The target was a gamma-glutamylcyclotransferase family protein from Rhodothermales, with the sequence: MTNAPSHLMTYGSLMQATGMQQKLGVAPQLAFEAPCHVHGRLYDLGDFPGAVPVQEGAGDDEDATVQGELYRLRSTNVLTRIDQYEGYDPNRESASLFVRRPVIAKPMDIRAWIYWYNGSVDGVPVVESGQWPAGHQGAA

The starting binder was a nanobody (VHH) of 116 residues: EVQLVESGGGQVETGGSLRLSCQASGSLSSIKEIAWFRQRPGKEREFVATIFIANGSTTYGSSVKGRFTISRDNAKSTVYLQMNSLKPEDTAVYYCYAHPKRGDSWGQGTQVTVSS

The predicted pose of the binder on its target:
């Protein structure tokens, strides 16, 4: 039996420092637990990052990680609002800007939701550190 | 492979202070982040504090924010956790964790006991 994740991993505009959780009214439903990372590759889409999954066994790409923040969801109903923000439509996944999927968040090995970027990354700069940029103006 | 050695644990009275040290093998420049986690009796391991090595930014768990401070000394390849205003609920085994550019490493833990 597979249960839906009770956690959310964020790596971009929904991290604490951006203030977006408050702007969307979702902050009360997101309990920060820890920084975390997942297997994936992070891209610089300009105004926001996008992460894509990496295939296991794909050589050096298997070591790519995306750094982010792990939240416990106080209610899974919050995902409806976050889905809207991320442009995820579960009835039209191919048309979605991001798609929501389970992932294992390290180092605590907790199953979490993540929003994977669903567009092309051809020609998009890689964020080599896997961390949406140092010195980003998240608090401002 | 990064090896981590914690030190500085011990027993202290409520309201007291301790400083934990975590010494990493090799240079800190090969490490993305160093963090402290703790395991309180009968509880799962929980996040305490982290420092990201490249930019020096820090994040704290809600139960320790304002009381604990994480810092580093690059010359000694060491990260510190200054713990002030200690409470009995801070009693735990404290683990150092490192996220190198490849893999993950955990220390063996150091006991902190806060008496009432």
């Amino acid at each position: 039996m597979t249960n839906a994740p009770s956690h959310l991993m964020t790596y971009g505009s929904l991290m604490q420092a951006t203030g977006m959780q408050q702007k969307l009214g979702v902050a009360p439903q997101l309990a920060f637990e820890a920084p975390c990372h997942v297997h994936g590759r992070l891209y610089d889409l300009g105004d926001f990052p996008g992460a894509v999954p990496v295939q296991e066994g794909a050589g050096d790409d298997e070591d790519a990680t995306v750094q982010g923040e792990l939240y416990r969801l106080r209610s899974t109903n919050v995902l409806t609002r976050i889905d809207q923000y991320e442009g995820y439509d579960p009835n039209r996944e191919s048309a979605s800007l991001f798609v929501r999927r389970p992932v294992i968040a390290k180092p605590m090995d907790i199953r979490a939701w993540i929003y994977w970027y669903n567009g092309s990354v051809d020609g998009v700069p890689v964020v080599e550190s896997g961390q949406w940029p140092a010195g980003h103006q998240g608090a401002a | 492979e990064v090896q981590l050695v914690e030190s500085g644990g011990g027993q202290v009275e409520t309201g007291g202070s301790l400083r934990l040290s975590c010494q990493a093998s090799g240079s800190l420049s090969s490490i993305k982040e160093i963090a402290w986690f703790r395991q309180r009796p009968g509880k799962e391991r929980e996040f305490v504090a982290t420092i990201f090595i490249a930019n020096g930014s820090t994040t704290y768990g809600s139960s320790v924010k304002g009381r604990f401070t994480i810092s580093r000394d690059n010359a000694k390849s060491t990260v510190y956790l200054q713990m002030n205003s200690l409470k009995p609920e801070d009693t735990a085994v404290y683990y150092c964790y490192a996220h190198p550019k490849r893999g993950d490493s955990w220390g063996q833990g150091t006991q902190v006991t806060v008496s009432s």

Residues are numbered sequentially along each chain, without an antibody numbering scheme. All structures and effects on binding described here were inferred by computation, and none was measured.

The site combined strand residues of the target (F32 to P35, H37, T65 and Q67) with loop residues (D63, P107 and M108). From the nanobody framework, F47 lay along target F32 to P35, F37 rested against target P107 and M108, and W106 also met P107. In CDR2, T50, F52 and T59 contacted target P35, Q67 and F32, respectively, while K32 in CDR1 hydrogen-bonded to target T65. CDR3 placed Y97 against target P107, H99 and D104 at target H37, and R102 in a salt bridge with target D63. Each round made substitutions in the best design so far, termed the parent sequence, and was judged against it.

## Round 1: K32→F and Y97→I

Substituting K32→F in CDR1 and Y97→I in CDR3 gave a variant that scored far below the parent sequence. The lysine had hydrogen-bonded to target T65, and the tyrosine had rested on target P107. The variant could not be placed reliably, so its contacts were unknown. Loss of either the hydrogen-bond donor or the tyrosine ring may have been responsible.

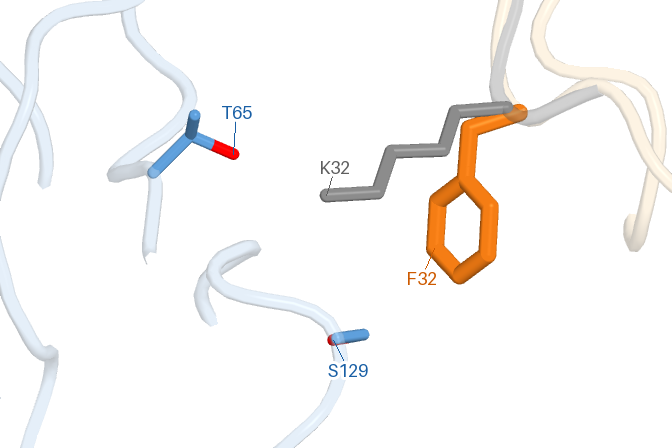
Binder K32→F near target T65 and S129, with the variant laid onto the earlier pose and the old side chain in gray, the new one in orange and target residues in blue. Each close-up shows one of several predicted models, with close polar atoms joined by dashes; the discussion ignores those that don't recur across predictions.

## Round 2: Y97→L

On its own, Y97→L scored far below the parent sequence. The contact with target P107 gave way to an uncertain binding arrangement. Aromatic rings stack well against proline, and the result suggested that an aliphatic side chain, although hydrophobic, could not stand in for tyrosine.

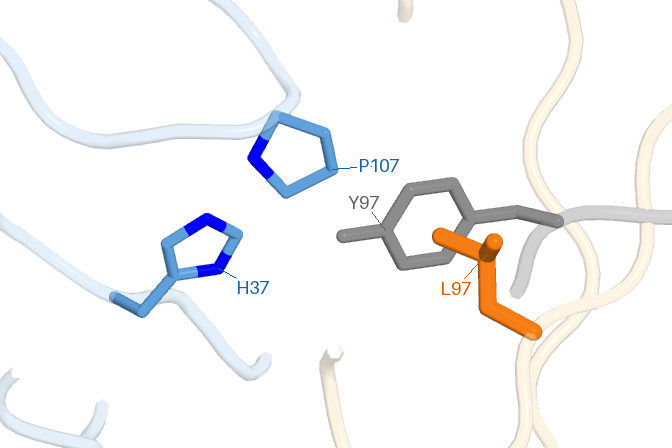
Binder Y97→L with target H37 and P107.

## Round 3: D104→R

With D104→R in CDR3, the design scored far below the parent sequence. The aspartate had hydrogen-bonded to target H37, whereas the arginine variant had no dependable placement. Replacing a short, negative acceptor with a long, positive donor probably removed that bond, and may also have caused repulsion from nearby target K106.

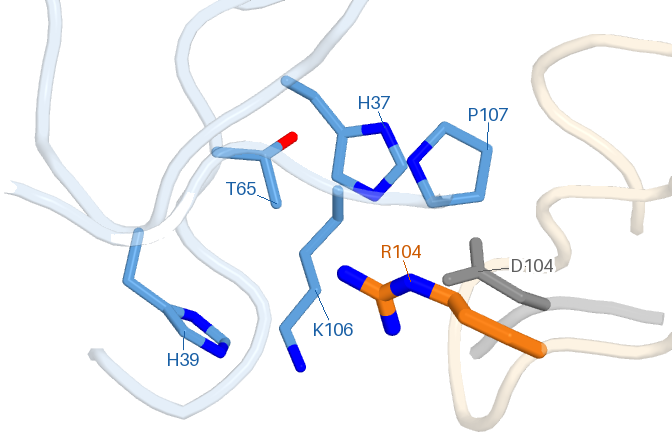
Binder D104→R with target H37, H39, T65, K106 and P107.

## Round 4: Y97→F

The Y97→F variant scored far below the parent sequence. Phenylalanine retained the ring that had met target P107, yet the complex could no longer be modelled with confidence. This implicated the tyrosine hydroxyl, although no hydrogen bond from it to the target had been identified and the contacts left its role unexplained.

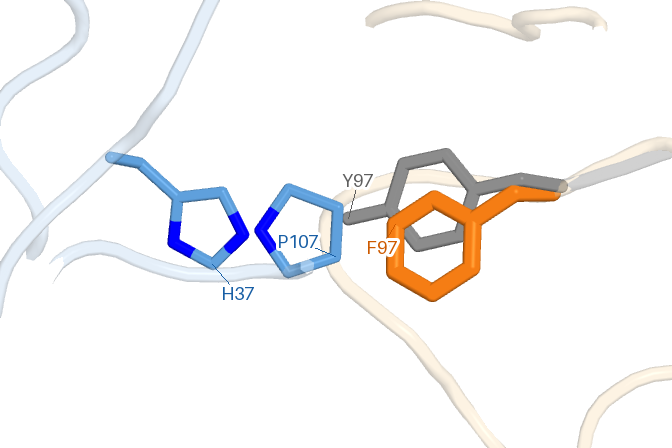
Binder Y97→F, laid onto the earlier pose, with target H37 and P107.

## Round 5: K32→I and N55→R

Together, K32→I in CDR1 and N55→R in CDR2 scored about level with the parent sequence, which was retained. Isoleucine lost the hydrogen bond to target T65 and made no lasting contact in its place. Arginine reached the backbone of target P133 with a hydrogen bond, where the shorter asparagine had lacked a consistent partner. The gain may have offset the loss, or neither bond may have mattered much.

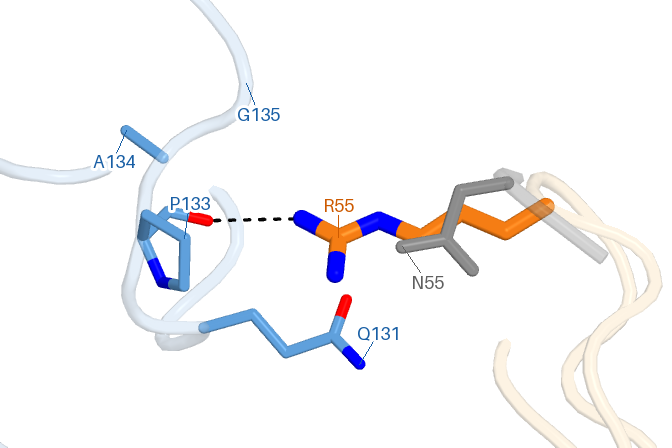
Binder N55→R with target Q131, P133, A134 and G135.

## Round 6: F52→G and N55→S

The CDR2 substitutions F52→G and N55→S scored far below the parent sequence. Binder F52 had lain against target Q67, while N55 had made no persistent contact, and the variant's position on the target was unresolved. Glycine removes the side chain and loosens the backbone, which made it the likelier cause, though it was not tested alone.

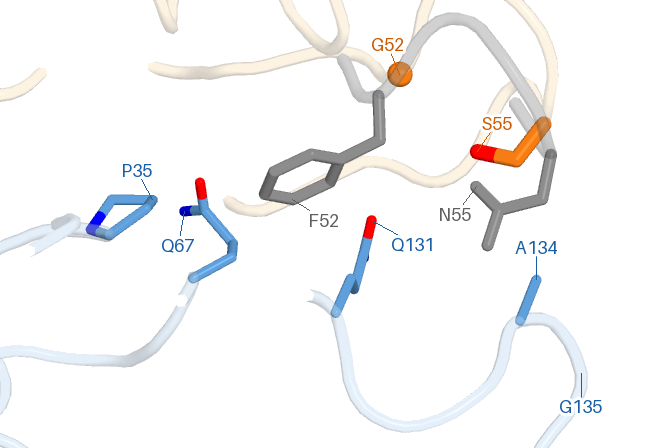
Binder F52→G and N55→S, laid onto the earlier pose, with target P35, Q67, Q131, A134 and G135.

## Round 7: E33→Q and F52→K

Pairing E33→Q in CDR1 with F52→K in CDR2 left the score essentially unchanged, and neither was carried forward. Binder residue 33 only grazed target Q67 in either form. At position 52, the ring's contact with Q67 was exchanged for a hydrogen bond from lysine to target Q131. In this pairing, a long polar side chain with a partner of its own appeared able to replace the aromatic one.

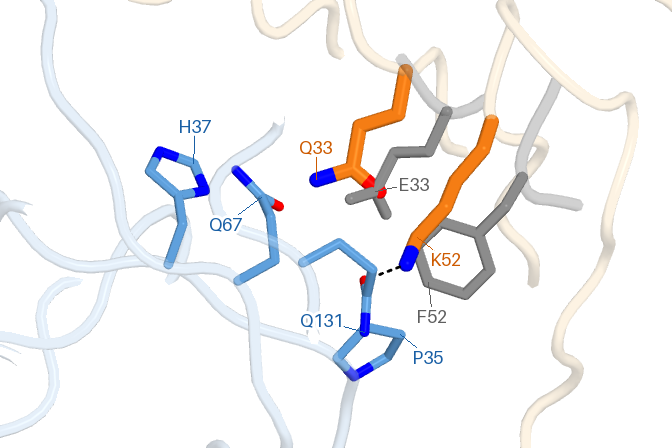
Binder F52→K and E33→Q with target P35, H37, Q67 and Q131.

## Round 8: S57→D and H99→Q

A variant carrying S57→D in CDR2 and H99→Q in CDR3 scored above the parent sequence and replaced it. Binder position 57 had no stable target contact before or after. Glutamine at 99 preserved the histidine's close fit against target H37 and added a hydrogen bond to it. A flexible amide that can both donate and accept suits an imidazole partner, so this bond was a plausible source of the gain, but an indirect contribution from D57 could not be excluded.

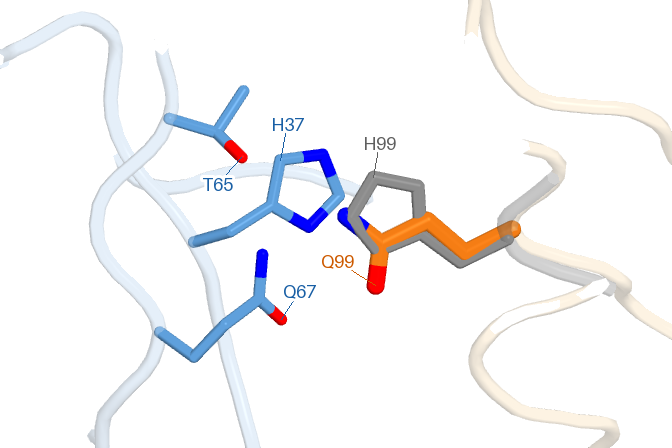
Binder H99→Q with target H37, T65 and Q67.

## Round 9: Y97→V and R102→K

Introduced together in CDR3, Y97→V and R102→K scored far below the new parent sequence. In that parent, Y97 met target P107, and R102 formed both a salt bridge with target D63 and a hydrogen bond to the backbone of target D61. No trustworthy complex emerged for the variant. Since lysine kept the positive charge, and earlier single substitutions had shown the sensitivity of Y97, valine was the more probable cause.

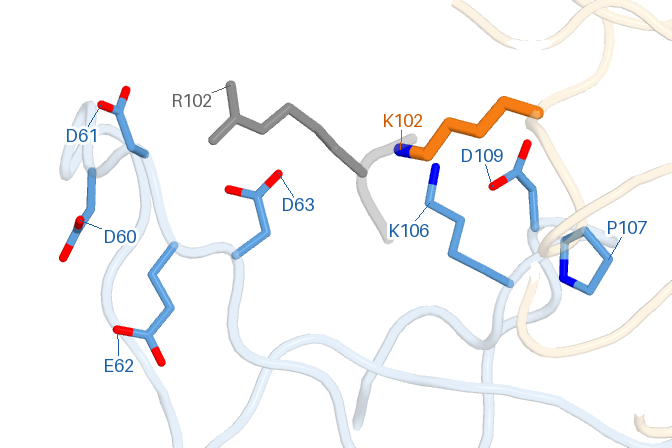
Binder R102→K, laid onto the earlier pose, with target D60 to D63, K106, P107 and D109.

## Round 10: D57→F and Y97→V

When D57→F in CDR2 accompanied Y97→V, the design scored far below the parent sequence. Binder D57 had no regular partner to lose, whereas Y97 had covered target P107, and the new contacts could not be determined. The small, branched valine was common to this round and the preceding one, which again pointed to position 97 without clearing the phenylalanine.

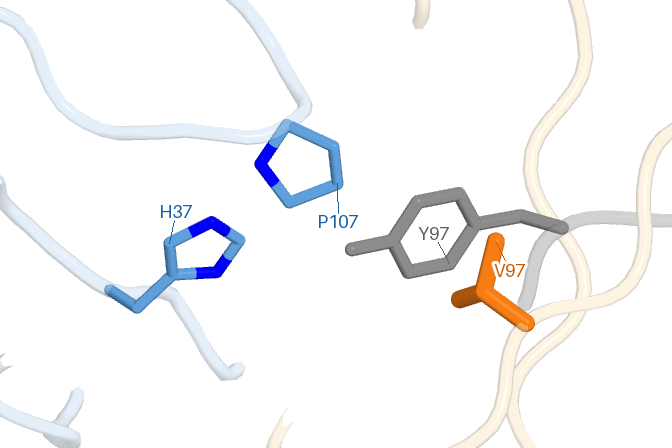
Binder Y97→V with target H37 and P107.

## Round 11: K32→N and T59→W

The combination of K32→N in CDR1 and T59→W in CDR2 scored far below the parent sequence. The lysine had bonded to target T65 and the threonine had sat against target F32, but the variant found no well-defined orientation. Because loss of the lysine had been tolerated in round 5, crowding by the much larger tryptophan was a reasonable, though unproven, explanation.

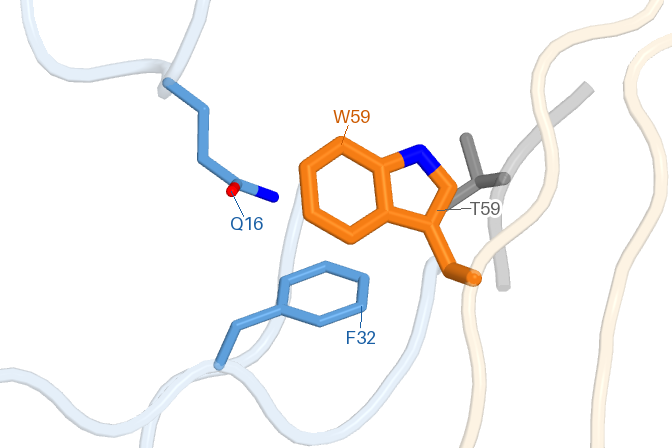
Binder T59→W with target Q16 and F32.

## Round 12: P100→G and R102→H

With P100→G and R102→H in CDR3, the variant scored above the parent sequence, and both substitutions were kept. Neither proline nor glycine at 100 engaged the target consistently. Histidine at 102 gave up the arginine's salt bridge to target D63 and its bond to the target D61 backbone, and merely brushed D63. The contacts therefore did not explain the gain. Glycine may have let the loop relax, but the two substitutions were not separated.

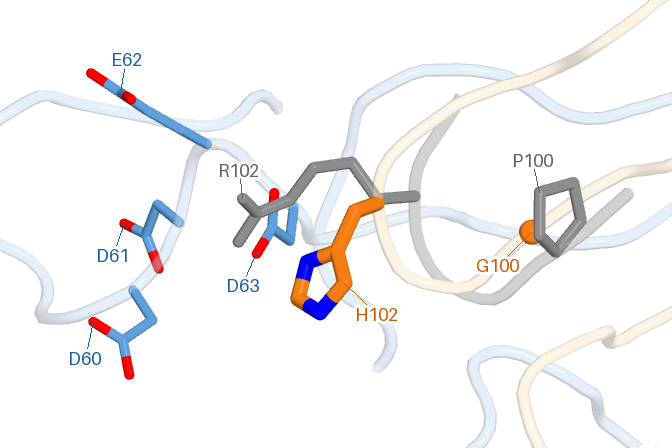
Binder R102→H and P100→G with target D60, D61, E62 and D63.

## Round 13: Y97→G and D104→T

The CDR3 pair Y97→G and D104→T scored far below the parent sequence. It removed the ring that lay on target P107 and the carboxylate that bonded to target H37, leaving the binding geometry uncertain. Both positions had been sensitive to single substitutions, so either loss might have sufficed.

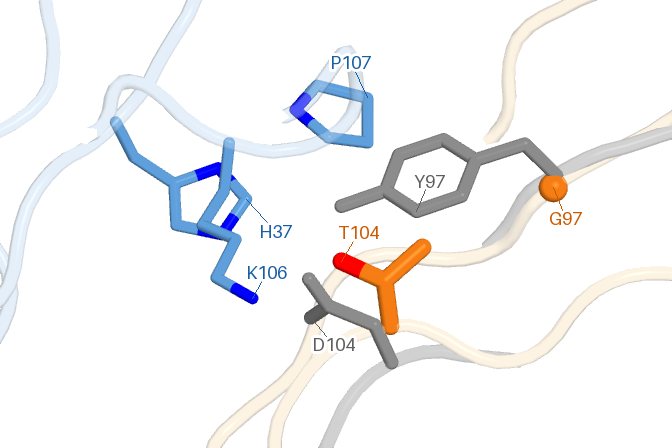
Binder D104→T and Y97→G, laid onto the earlier pose, with target H37, K106 and P107.

## Round 14: I31→L

The single CDR1 substitution I31→L scored above the parent sequence and was carried forward. Neither isomer kept up a contact with the target. Elsewhere, binder T50 regained its contact with target P35, which had been present at the start but had since lapsed. The effect was presumably indirect, with the altered branching perhaps adjusting how the binder's loops sat together.

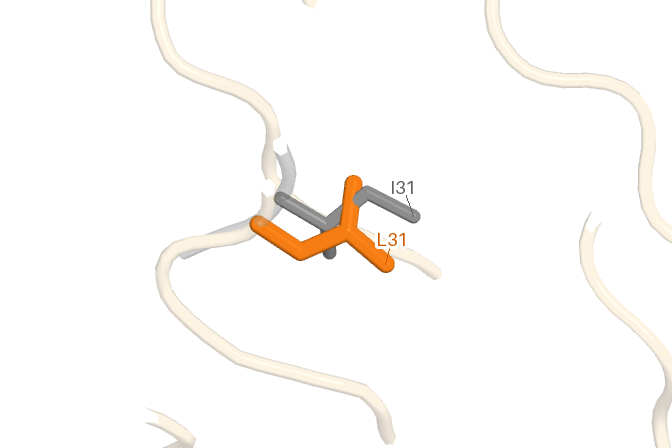
Binder I31→L, with no target residue near enough to be drawn.

## Round 15: T50→R and H102→F

Substituting T50→R in CDR2 and H102→F in CDR3 produced a design that scored below the parent sequence and was set aside. In the parent, T50 met target P35, and H102 by now lay against target D63 and hydrogen-bonded to it. The variant adopted a different pose, with F102 among target S13, M20, D47, F48 and Y85, and R50 close to the like-charged target R92. Phenylalanine could not keep the side-chain bond to D63, and arginine may have been too large beside P35, so either could have prompted the move.

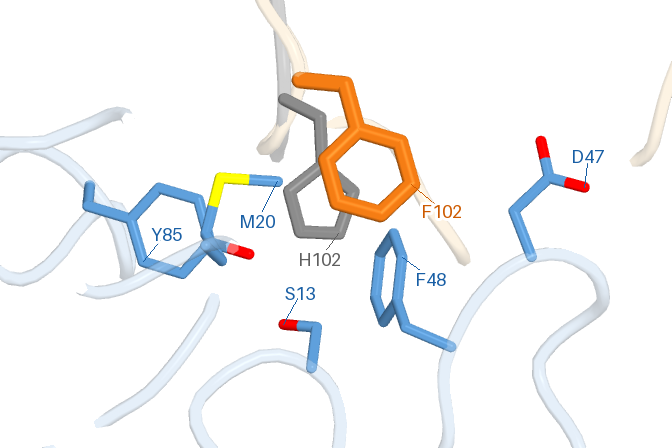
Binder H102→F, with the old binder laid onto the new pose, beside target S13, M20, D47, F48 and Y85.

## The resulting design

The best design was that of round 14, which carried I31→L, S57→D, H99→Q, P100→G and R102→H: EVQLVESGGGQVETGGSLRLSCQASGSLSSLKEIAWFRQRPGKEREFVATIFIANGDTTYGSSVKGRFTISRDNAKSTVYLQMNSLKPEDTAVYYCYAQGKHGDSWGQGTQVTVSS

It scored far above the starting nanobody, and its interface was predicted with moderate confidence. Most of the original contacts persisted, although binder F52 now rested on target P35, and binder Q99 hydrogen-bonded to target Q67 as well as H37.

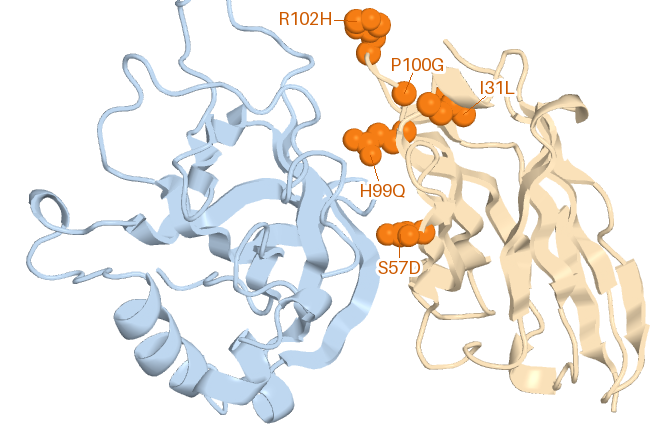
The whole final complex, with the target in pale blue, the binder in pale orange and the side chains that differ from the start as orange spheres.

Overall, the predictions favored aromatic cover for the target's prolines, with polar partners for its neighbouring histidine and aspartate. The clearest preference was for tyrosine at binder position 97, against target P107, where even phenylalanine did not serve. Framework F37, F47 and W106 supplied further aromatic contact around target P107 and P35, but were never varied. Target H37 was best matched by aspartate at 104 and glutamine at 99, and target D63 by histidine at 102, with the caveat that Q99 arrived together with D57, and H102 with G100. Leucine was preferred to isoleucine at binder position 31 despite making no lasting contact.

Binder positions 32 and 52 allowed some latitude, accepting isoleucine and lysine, respectively, in variants that gained a new hydrogen bond. The predictions weighed most directly against replacing Y97 or putting arginine at 104. On the weaker evidence of paired substitutions, they also disfavored glycine at 52, phenylalanine at 102, and bulky side chains in place of the threonines at 50 and 59.